Nanobody against a bacterial cold-shock protein: review of residue changes at the interface

The target is a bacterial cold-shock protein, a small beta-barrel that binds single-stranded nucleic acid through exposed aromatic and basic residues. The binder is a nanobody, a single antibody domain that reaches its target through three loops, CDR1, CDR2 and CDR3. Structures and binding effects alike are computed from models, and none has been tested by experiment. Residues are numbered sequentially along each chain as shown.

Target sequence: MATGVVKWFDGRKGYGFIMGPGGQDVFVHYSALVCDGFKVLRQGQEVEYDMHSTSKGLQALAVRALKRRATTAASQV

Starting nanobody sequence: QVQLVESGGGLVQPGGSLRLSCAASGIIFIINSMGWYRQAPGKQRELVARSLRPGVTEYADSVKGRFTISRDNDKSTVYLQMNSLKPEDTAVYYCNIEEPNFTTRGTEDSWGQGTQVTVSS

This is the structural model for those sequences.
Amino acid sequence: MATGVVKWFDGRKGYGFIMGPGGQDVFVHYSALVCDGFKVLRQGQEVEYDMHSTSKGLQALAVRALKRRATTAASQV
Amino acid sequence: QVQLVESGGGLVQPGGSLRLSCAASGIIFIINSMGWYRQAPGKQRELVARSLRPGVTEYADSVKGRFTISRDNDKSTVYLQMNSLKPEDTAVYYCNIEEPNFTTRGTEDSWGQGTQVTVSS
């Protein structure tokens, strides 16, 4: 299991890339997203995923959005 | 390497209908957009319809409401149902598959040889 930040994701075409370890681009297809009704990622979104090496490069599977840290009342007033 | 074979073109009267088919074979990366472009003599190739992913399609304004794209993933085939055809729809219609390129982070296009559609009045 790895973590990374979405470099870009084309919501209409359903694919993009995650910034992986060492600056390597990791391909992500919408079918690899594990979410309730959510099939897109946004630039800068933090994710966890399973990294797989393929003949065409690194690919992310079982991609889950990491929750954006909520603004707490103690820290944001 | 992807091989695309179009069929279903022909001569039709204005107001008529045609259904184009495009079968893809060869090595296909599982992630692709499939669609149709057309080119009339002396004009640039233009998008007609594209299926980007389930539930996401694009149509040229000139064909909205008249043309419908569909695909059969089990057969690696994309279809274009063309209704209410007009003389201005006369063109060579090309099948296209667009795949992501992991190296360039862009896309790669594969094209068919084209099928002629002629709407005569």

The site on the target combines strand residues (Lys7, Trp8, Gly14, Tyr15, Phe17, Asp25, Phe27, His29, Gly57, Leu58, Gln59), loop residues (Gly11, Arg12, Lys13, Phe38, Lys39, Lys56) and one helix residue, Tyr30. It is rich in aromatic rings and positive charge, with Asp25 as its only acid.

In the starting model, binder Phe29 in CDR1 rests against target Lys56. In CDR2, binder Arg53 hydrogen-bonds through its side chain to the backbone of target Gly11 and Lys39, while binder Glu58 forms a salt bridge with target Arg12. In CDR3, binder Glu98 pairs with target Lys13, binder Pro100 and Phe102 cover target aromatics, and binder Arg105 pairs with target Asp25 but also lies near target Lys7, which carries the same charge. Each variant below is compared with the incumbent, the best design so far, and its replacements are carried forward only if it is predicted to do better.

Taken alone, the Ser33Ile variant is predicted to bind the target more tightly than the incumbent, here the starting design. Position 33 is in CDR1. The serine makes no lasting contact with the target, whereas the isoleucine lies against target Lys13. The likely reason is reach: a larger side chain can touch a surface that serine leaves uncovered. Ser33Ile is carried forward.

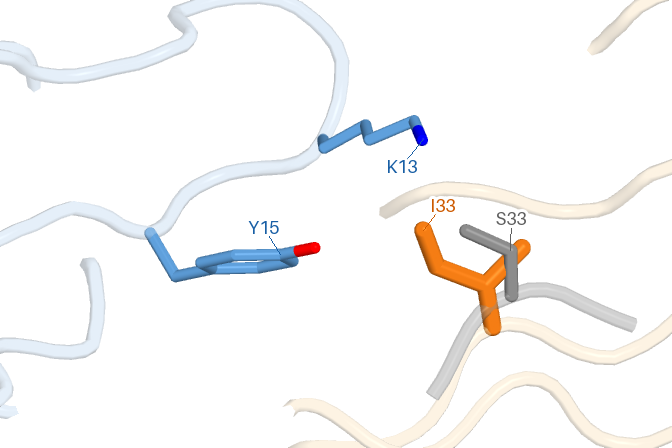
Close-up of Ser33Ile, with the old side chain in gray, the new one in orange and target residues Lys13 and Tyr15 in blue. The close-ups each come from a single predicted structure, whose polar contacts are dashed; the text counts only contacts that most of the models share.

Relative to the incumbent, Leu52Tyr is predicted to leave complex formation with the target about unaffected. Binder residue 52, in CDR2, touches target Arg12 and Lys13 as leucine and touches the same two as tyrosine. Nearby, binder Arg53 gives up its packing against target Arg12. The larger ring seems to do the same job as leucine, with no clear net gain. Leu52 stays.

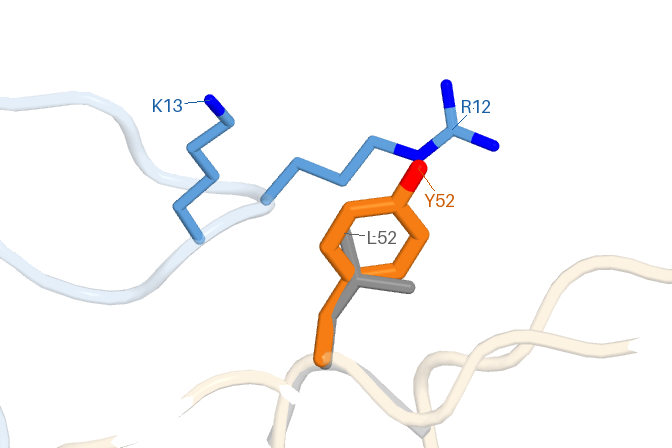
Close-up of Leu52Tyr, with target residues Arg12 and Lys13.

Against the target, the Thr57Gln variant is predicted to perform about on par with the incumbent. This CDR2 position is at the edge of the interface, where the threonine only grazes target Arg12. The longer, still uncharged glutamine does no more than that, so there is little contact for the replacement to improve or spoil. The incumbent is unchanged.

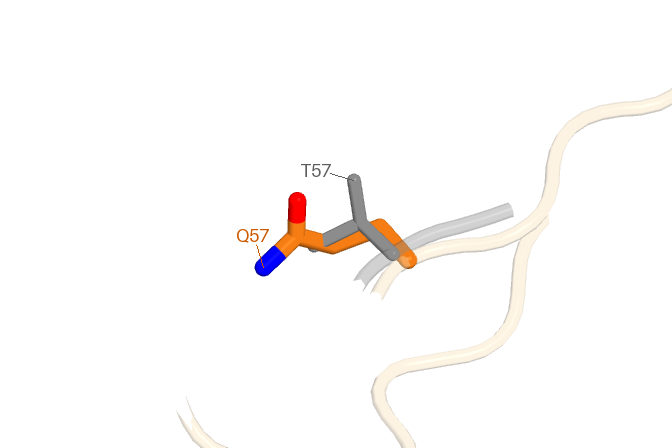
Close-up of Thr57Gln, with no target residue close enough to be drawn.

Provided Arg53Ala is present, the binder's hold on the target is expected to loosen. The CDR2 arginine hydrogen-bonds through its side chain to the backbone of target Gly11 and Lys39 and lies against target Arg12, Gly14, Tyr30 and Phe38. Alanine keeps only a backbone-to-backbone hydrogen bond with target Arg12. The loss is probably that of a long, polar side chain that alanine cannot imitate. Arg53 is retained.

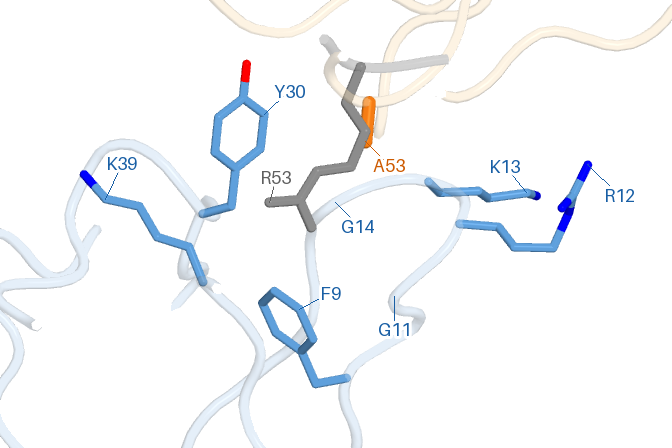
Close-up of Arg53Ala, with target residues including Gly11, Arg12, Tyr30 and Lys39.

Taken alone, the Arg105Asn variant is predicted to bind the target about as tightly as the incumbent. In CDR3, the arginine has a salt bridge to target Asp25 and packing on target Phe17 and Asp25, but its charge is close to that of target Lys7. Asparagine still touches Phe17 and hydrogen-bonds to Asp25, without the charge. Losing the salt bridge and losing the repulsion may roughly cancel. Arg105 remains for now.

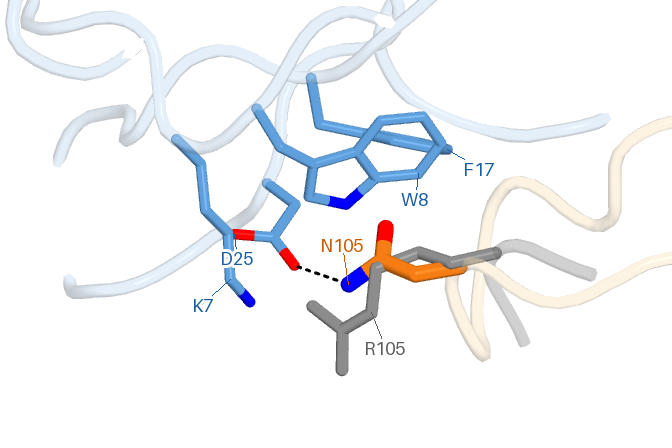
Close-up of Arg105Asn, with target residues Lys7, Trp8, Phe17 and Asp25.

Relative to the incumbent, Val56Ile/Arg105Gly is predicted to favor complex formation with the target strongly. In CDR2, residue 56 rests against target Arg12 both before and after, though valine's touch on target Phe38 is lost. In CDR3, glycine gives up the arginine's side-chain contacts, and its backbone hydrogen-bonds to target Trp8 and Asp25. Elsewhere, binder Ile33 gains contact with target Tyr15, and binder Arg53 gains a backbone-to-backbone hydrogen bond with target Arg12. The closer approach of the CDR3 backbone may be what helps. Shedding the charge is unlikely to be enough, since asparagine did that without a gain. The two replacements were not separated, so the credit is shared, and both are carried forward.

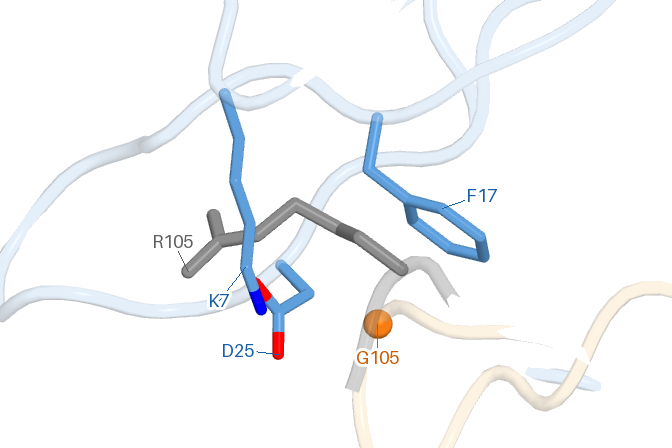
Close-up of Arg105Gly, the old binder laid onto the new pose, with target residues Lys7, Phe17 and Asp25.

Against the target, the Thr103Lys variant is predicted to perform about on par with the incumbent. Threonine 103, in CDR3, only skims target Asp25, and so does the lysine. Opposite charges attract, but the model shows no salt bridge here, which fits the lack of a clear change. Thr103 stays.

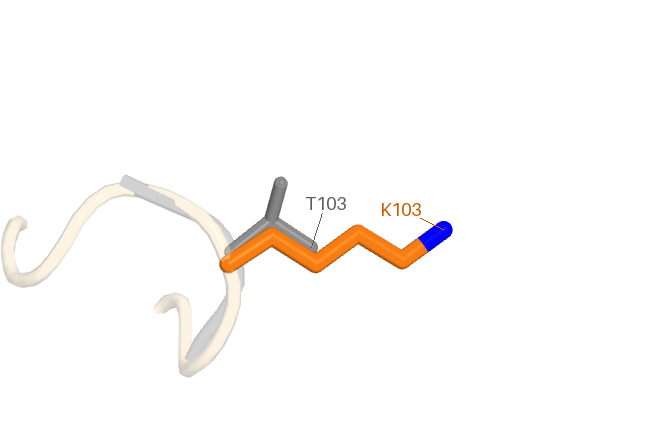
Close-up of Thr103Lys, with no target residue close enough to be drawn.

Provided Phe102Asn is present, the binder's hold on the target is expected to loosen. The CDR3 phenylalanine lies against target Phe27, Lys56 and Gly57. Asparagine keeps Gly57, picks up target Phe17 and hydrogen-bonds through its side chain to the backbone of target Leu58, but it loses Phe27 and Lys56. One new hydrogen bond apparently does not repay the loss of an aromatic ring on a greasy patch. Phe102 is retained.

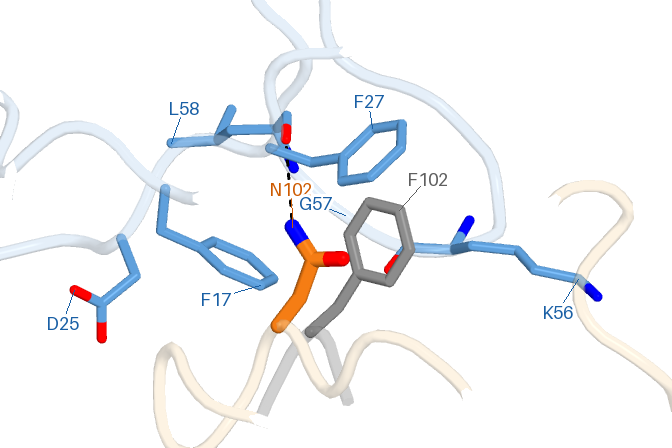
Close-up of Phe102Asn, with target residues including Phe27, Lys56, Gly57 and Leu58.

Taken alone, the Phe29Trp variant is predicted to bind the target about as tightly as the incumbent. In CDR1, phenylalanine 29 rests on target Phe27 and Lys56. Tryptophan keeps Lys56 and exchanges Phe27 for target Thr54. Both are large aromatic side chains, which may be why one stands in for the other. The incumbent keeps Phe29.

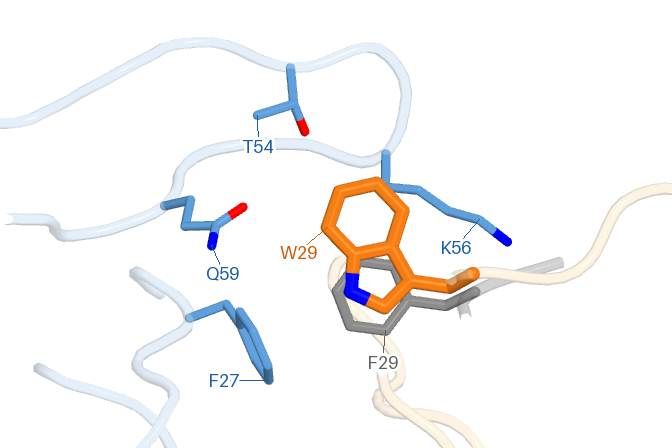
Close-up of Phe29Trp, with target residues Phe27, Thr54, Lys56 and Gln59.

Relative to the incumbent, Phe102Tyr is predicted to leave complex formation with the target about unaffected. Tyrosine at this CDR3 position keeps the phenylalanine's contacts with target Phe27, Lys56 and Gly57 and adds packing on target Leu58. The aromatic ring is preserved, and the added hydroxyl brings no hydrogen bond to the target in the model. Phe102 stays.

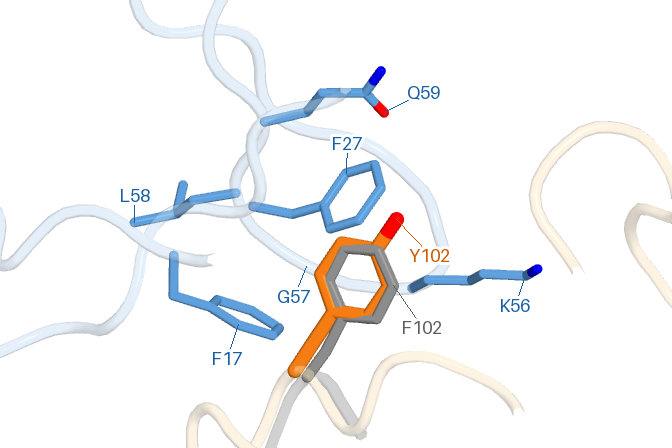
Close-up of Phe102Tyr, with target residues including Phe27, Lys56, Gly57 and Leu58.

Against the target, the Arg53Tyr variant is predicted to perform far worse than the incumbent. The CDR2 tyrosine keeps packing on target Tyr30 and the backbone-to-backbone hydrogen bond with target Arg12. It loses the arginine's side-chain hydrogen bonds to the backbone of target Gly11 and Lys39, along with several packing contacts. Binder Leu52 and Ile56 also come away from target Arg12, and binder Ile33 from target Tyr15. As with alanine, the missing hydrogen bonds are a likely reason, and a bulky ring does not make up for them. Arg53 is retained.

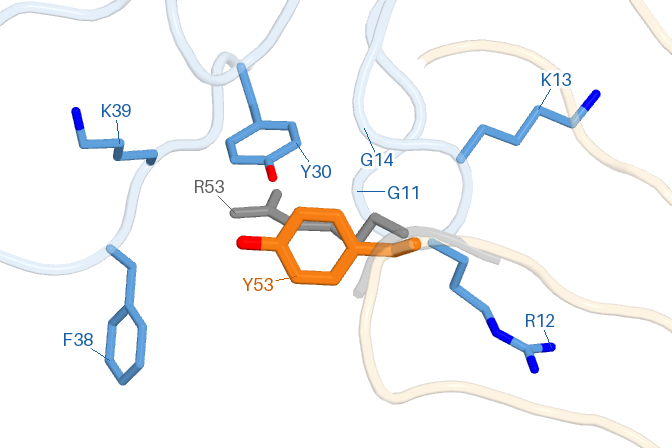
Close-up of Arg53Tyr, with target residues including Gly11, Arg12, Tyr30 and Lys39.

Provided Phe102Trp/Thr104Asp is present, the binder's hold on the target is expected to loosen greatly. Both positions are in CDR3. Tryptophan keeps the phenylalanine's contacts and adds target Leu58 and Gln59, and residue 104 still hydrogen-bonds through its backbone to target Lys7. The contacts therefore do not explain the drop, and the pair does not show which replacement is responsible. Neither is carried forward.

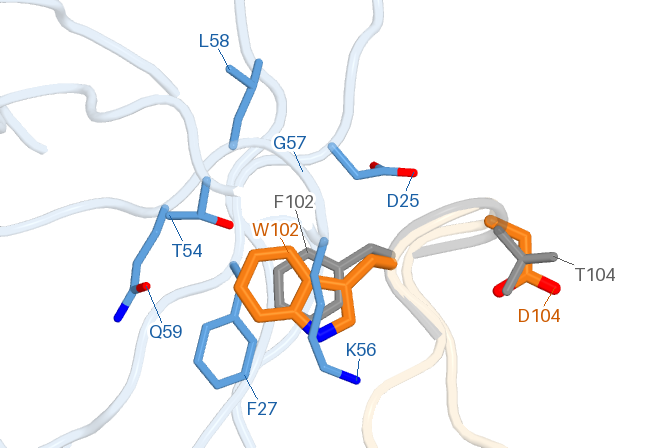
Close-up of Phe102Trp/Thr104Asp, with target residues including Asp25, Phe27, Lys56 and Leu58.

Taken alone, the Arg50His variant is predicted to bind the target about as tightly as the incumbent. Binder Arg50, in CDR2, sits close to target Lys13, positive charge facing positive charge. Histidine removes that meeting but makes no lasting contact of its own. The repulsion probably costs little in this setting. Arg50 remains.

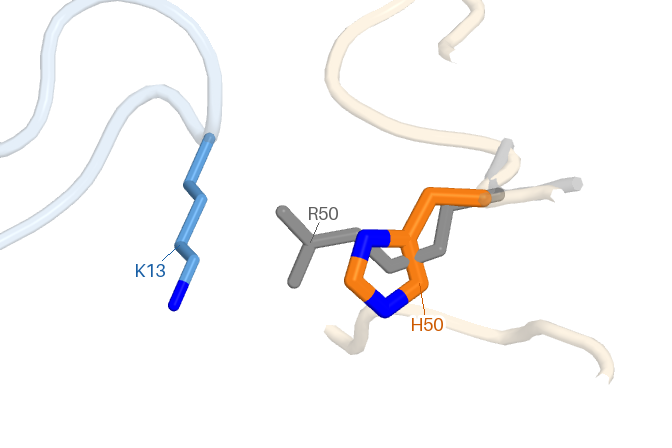
Close-up of Arg50His, with target residue Lys13.

Relative to the incumbent, Ile33Asn is predicted to leave complex formation with the target about unaffected. In CDR1, isoleucine 33 touches target Lys13 and Tyr15, and asparagine keeps only Lys13. Next to it, binder Asn32 gains a hydrogen bond to target His29, while binder Ile31 loses its packing on target Phe27 and His29. Reaching Lys13 may matter more at position 33 than being greasy. Ile33 stays.

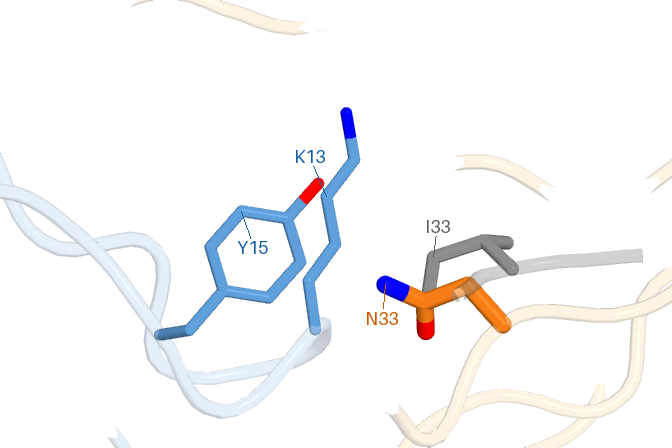
Close-up of Ile33Asn, with target residues Lys13 and Tyr15.

Against the target, the Phe29Asn/Gly106Ala variant is predicted to perform far worse than the incumbent. In CDR1, asparagine only brushes target Lys56, where phenylalanine lies on both Phe27 and Lys56. In CDR3, glycine 106 skims target Trp8 and Phe17, and alanine has no lasting contact. The neighboring backbone hydrogen bonds, from binder Thr104 to target Lys7 and from binder Gly105 to target Asp25, are lost too. Losing an aromatic side chain and disturbing CDR3 could each contribute, but the pair cannot say how much. Phe29 and Gly106 are retained.

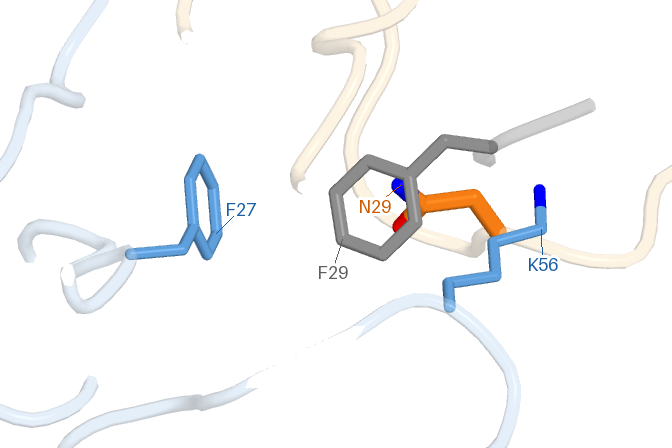
Close-up of Phe29Asn, with target residues Phe27 and Lys56.

Provided Gly106Tyr is present, the binder's hold on the target is expected to loosen greatly. The CDR3 tyrosine touches target Trp8 and Phe17 as lightly as the glycine does, so its ring wins nothing. The backbone hydrogen bonds from binder Thr104 to target Lys7 and from binder Gly105 to target Asp25 disappear. A bulky side chain probably does not fit here without disturbing the loop. Gly106 stays.

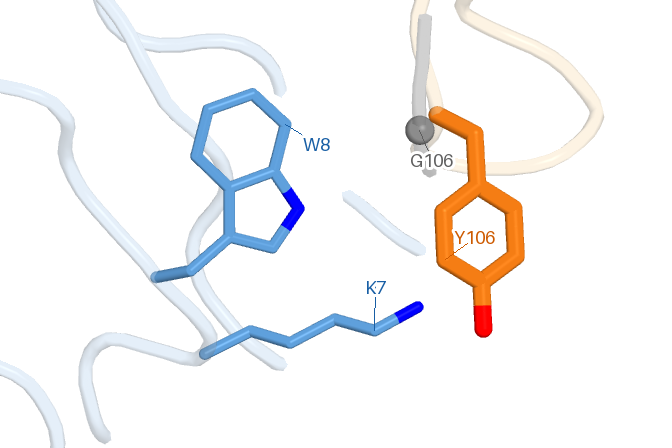
Close-up of Gly106Tyr, with target residues Lys7 and Trp8.

Taken alone, the Ile31His variant is predicted to bind the target more tightly than the incumbent. In CDR1, isoleucine 31 rests on target Tyr15, Phe27 and His29. Histidine lets go of Tyr15, keeps the other two and adds a hydrogen bond to His29. Some packing by binder Arg53 and Thr107 is lost as well. A side chain both aromatic and polar probably suits this spot, where it can stack against rings and still hydrogen-bond. Ile31His is carried forward.

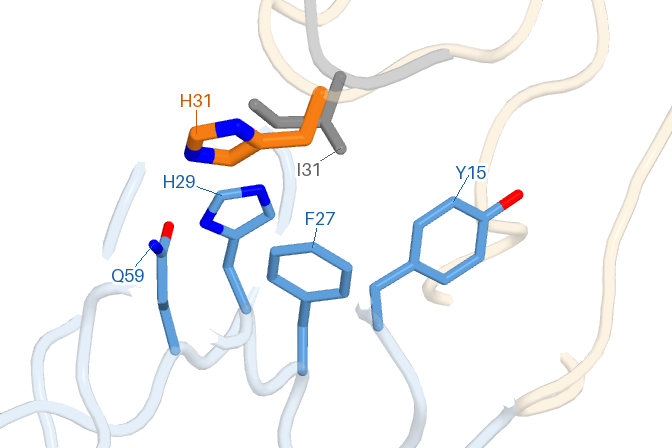
Close-up of Ile31His, with target residues Tyr15, Phe27, His29 and Gln59.

Relative to the incumbent, His31Tyr/Gly105Glu is predicted to disfavor complex formation with the target strongly. In CDR1, tyrosine keeps Phe27 and His29 and exchanges the hydrogen bond to His29 for one to target Gln59. In CDR3, glutamate gains a salt bridge with target Lys7 and a hydrogen bond to target Trp8, but it brings negative charge close to target Asp25 and loses the glycine's backbone hydrogen bond there. Binder Phe29 also comes away from target Phe27 and Lys56. The repulsion from Asp25 may contribute, though the effects of the two replacements cannot be separated. Both are dropped.

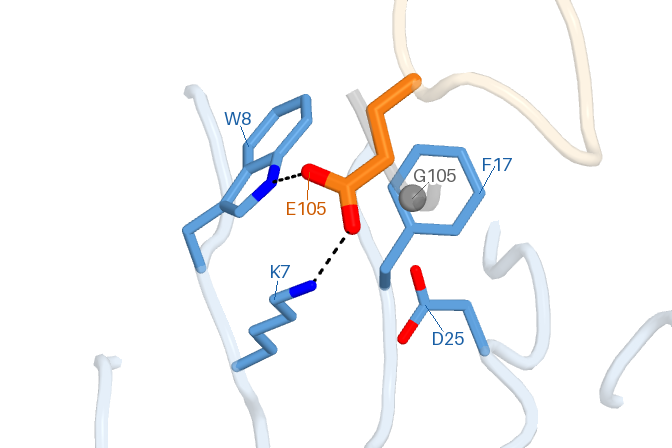
Close-up of Gly105Glu, with target residues Lys7, Trp8, Phe17 and Asp25.

Against the target, the Pro54Ala/Gly105Ser variant is predicted to perform about on par with the incumbent. In CDR2, proline 54 lies against target Tyr30, which alanine hardly reaches. In CDR3, serine keeps the backbone hydrogen bond to target Trp8, hydrogen-bonds to Asp25 and adds packing on target Lys7, Phe17 and Asp25. Gains and losses may offset each other, but the pair does not show what each replacement does alone. The incumbent stands.

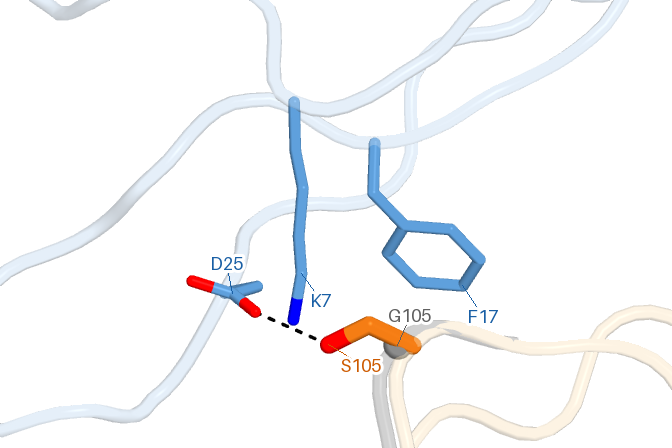
Close-up of Gly105Ser, with target residues Lys7, Phe17 and Asp25.

The overall best is therefore the Ile31His variant, which carries Ile31His, Ser33Ile, Val56Ile and Arg105Gly relative to the starting design. It is predicted to bind far better than the start, and its modeled interface is a confident one.

Final nanobody sequence: QVQLVESGGGLVQPGGSLRLSCAASGIIFIHNIMGWYRQAPGKQRELVARSLRPGITEYADSVKGRFTISRDNDKSTVYLQMNSLKPEDTAVYYCNIEEPNFTTGGTEDSWGQGTQVTVSS

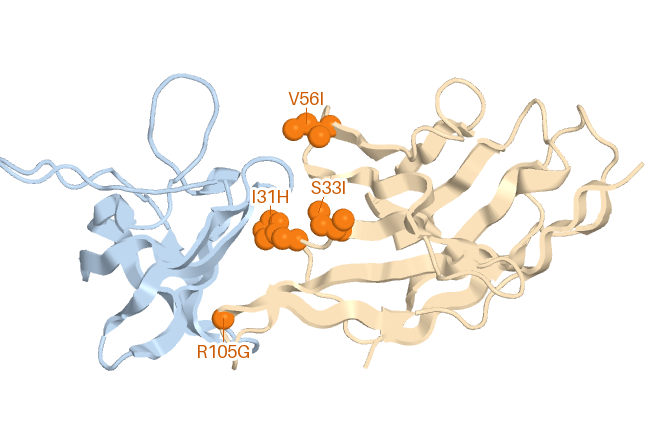
The whole final complex, with the target in pale blue, the binder in pale orange and the side chains that differ from the start as orange spheres.

What the predictions favor on this target is a binder that covers the aromatic strands, hydrogen-bonds to the backbone of the loops and keeps CDR3 slim where it runs past Trp8 and Asp25. Binder position 53 calls for arginine, since both alanine and tyrosine lose its side-chain hydrogen bonds to Gly11 and Lys39 and are predicted to be worse. Position 102 calls for an aromatic side chain against Phe27 and Lys56: phenylalanine and tyrosine look equivalent, asparagine looks worse, and tryptophan was seen only beside Thr104Asp. Position 29 accepts phenylalanine or tryptophan, while asparagine there was seen only in a poor pair.

At position 31, histidine is favored over isoleucine, with tyrosine unresolved. Position 33 benefits from a side chain that reaches Lys13, and isoleucine and asparagine do about equally well. Position 106 is best left as glycine: tyrosine is predicted to be far worse, and alanine appeared only in a poor pair. Glycine also serves well at 105, though its gain came together with Val56Ile. Serine there is tolerated beside Pro54Ala, and glutamate near Asp25 is a risk not yet isolated.

Positions 50, 52, 57 and 103 changed little with the replacements tried, so they offer freedom more than affinity. Binder Glu58 and Glu98 form salt bridges with target Arg12 and Lys13, and Pro100 covers Tyr15, Phe17 and Phe27. None of these three was varied, so keeping them is a sensible default, not a tested lesson.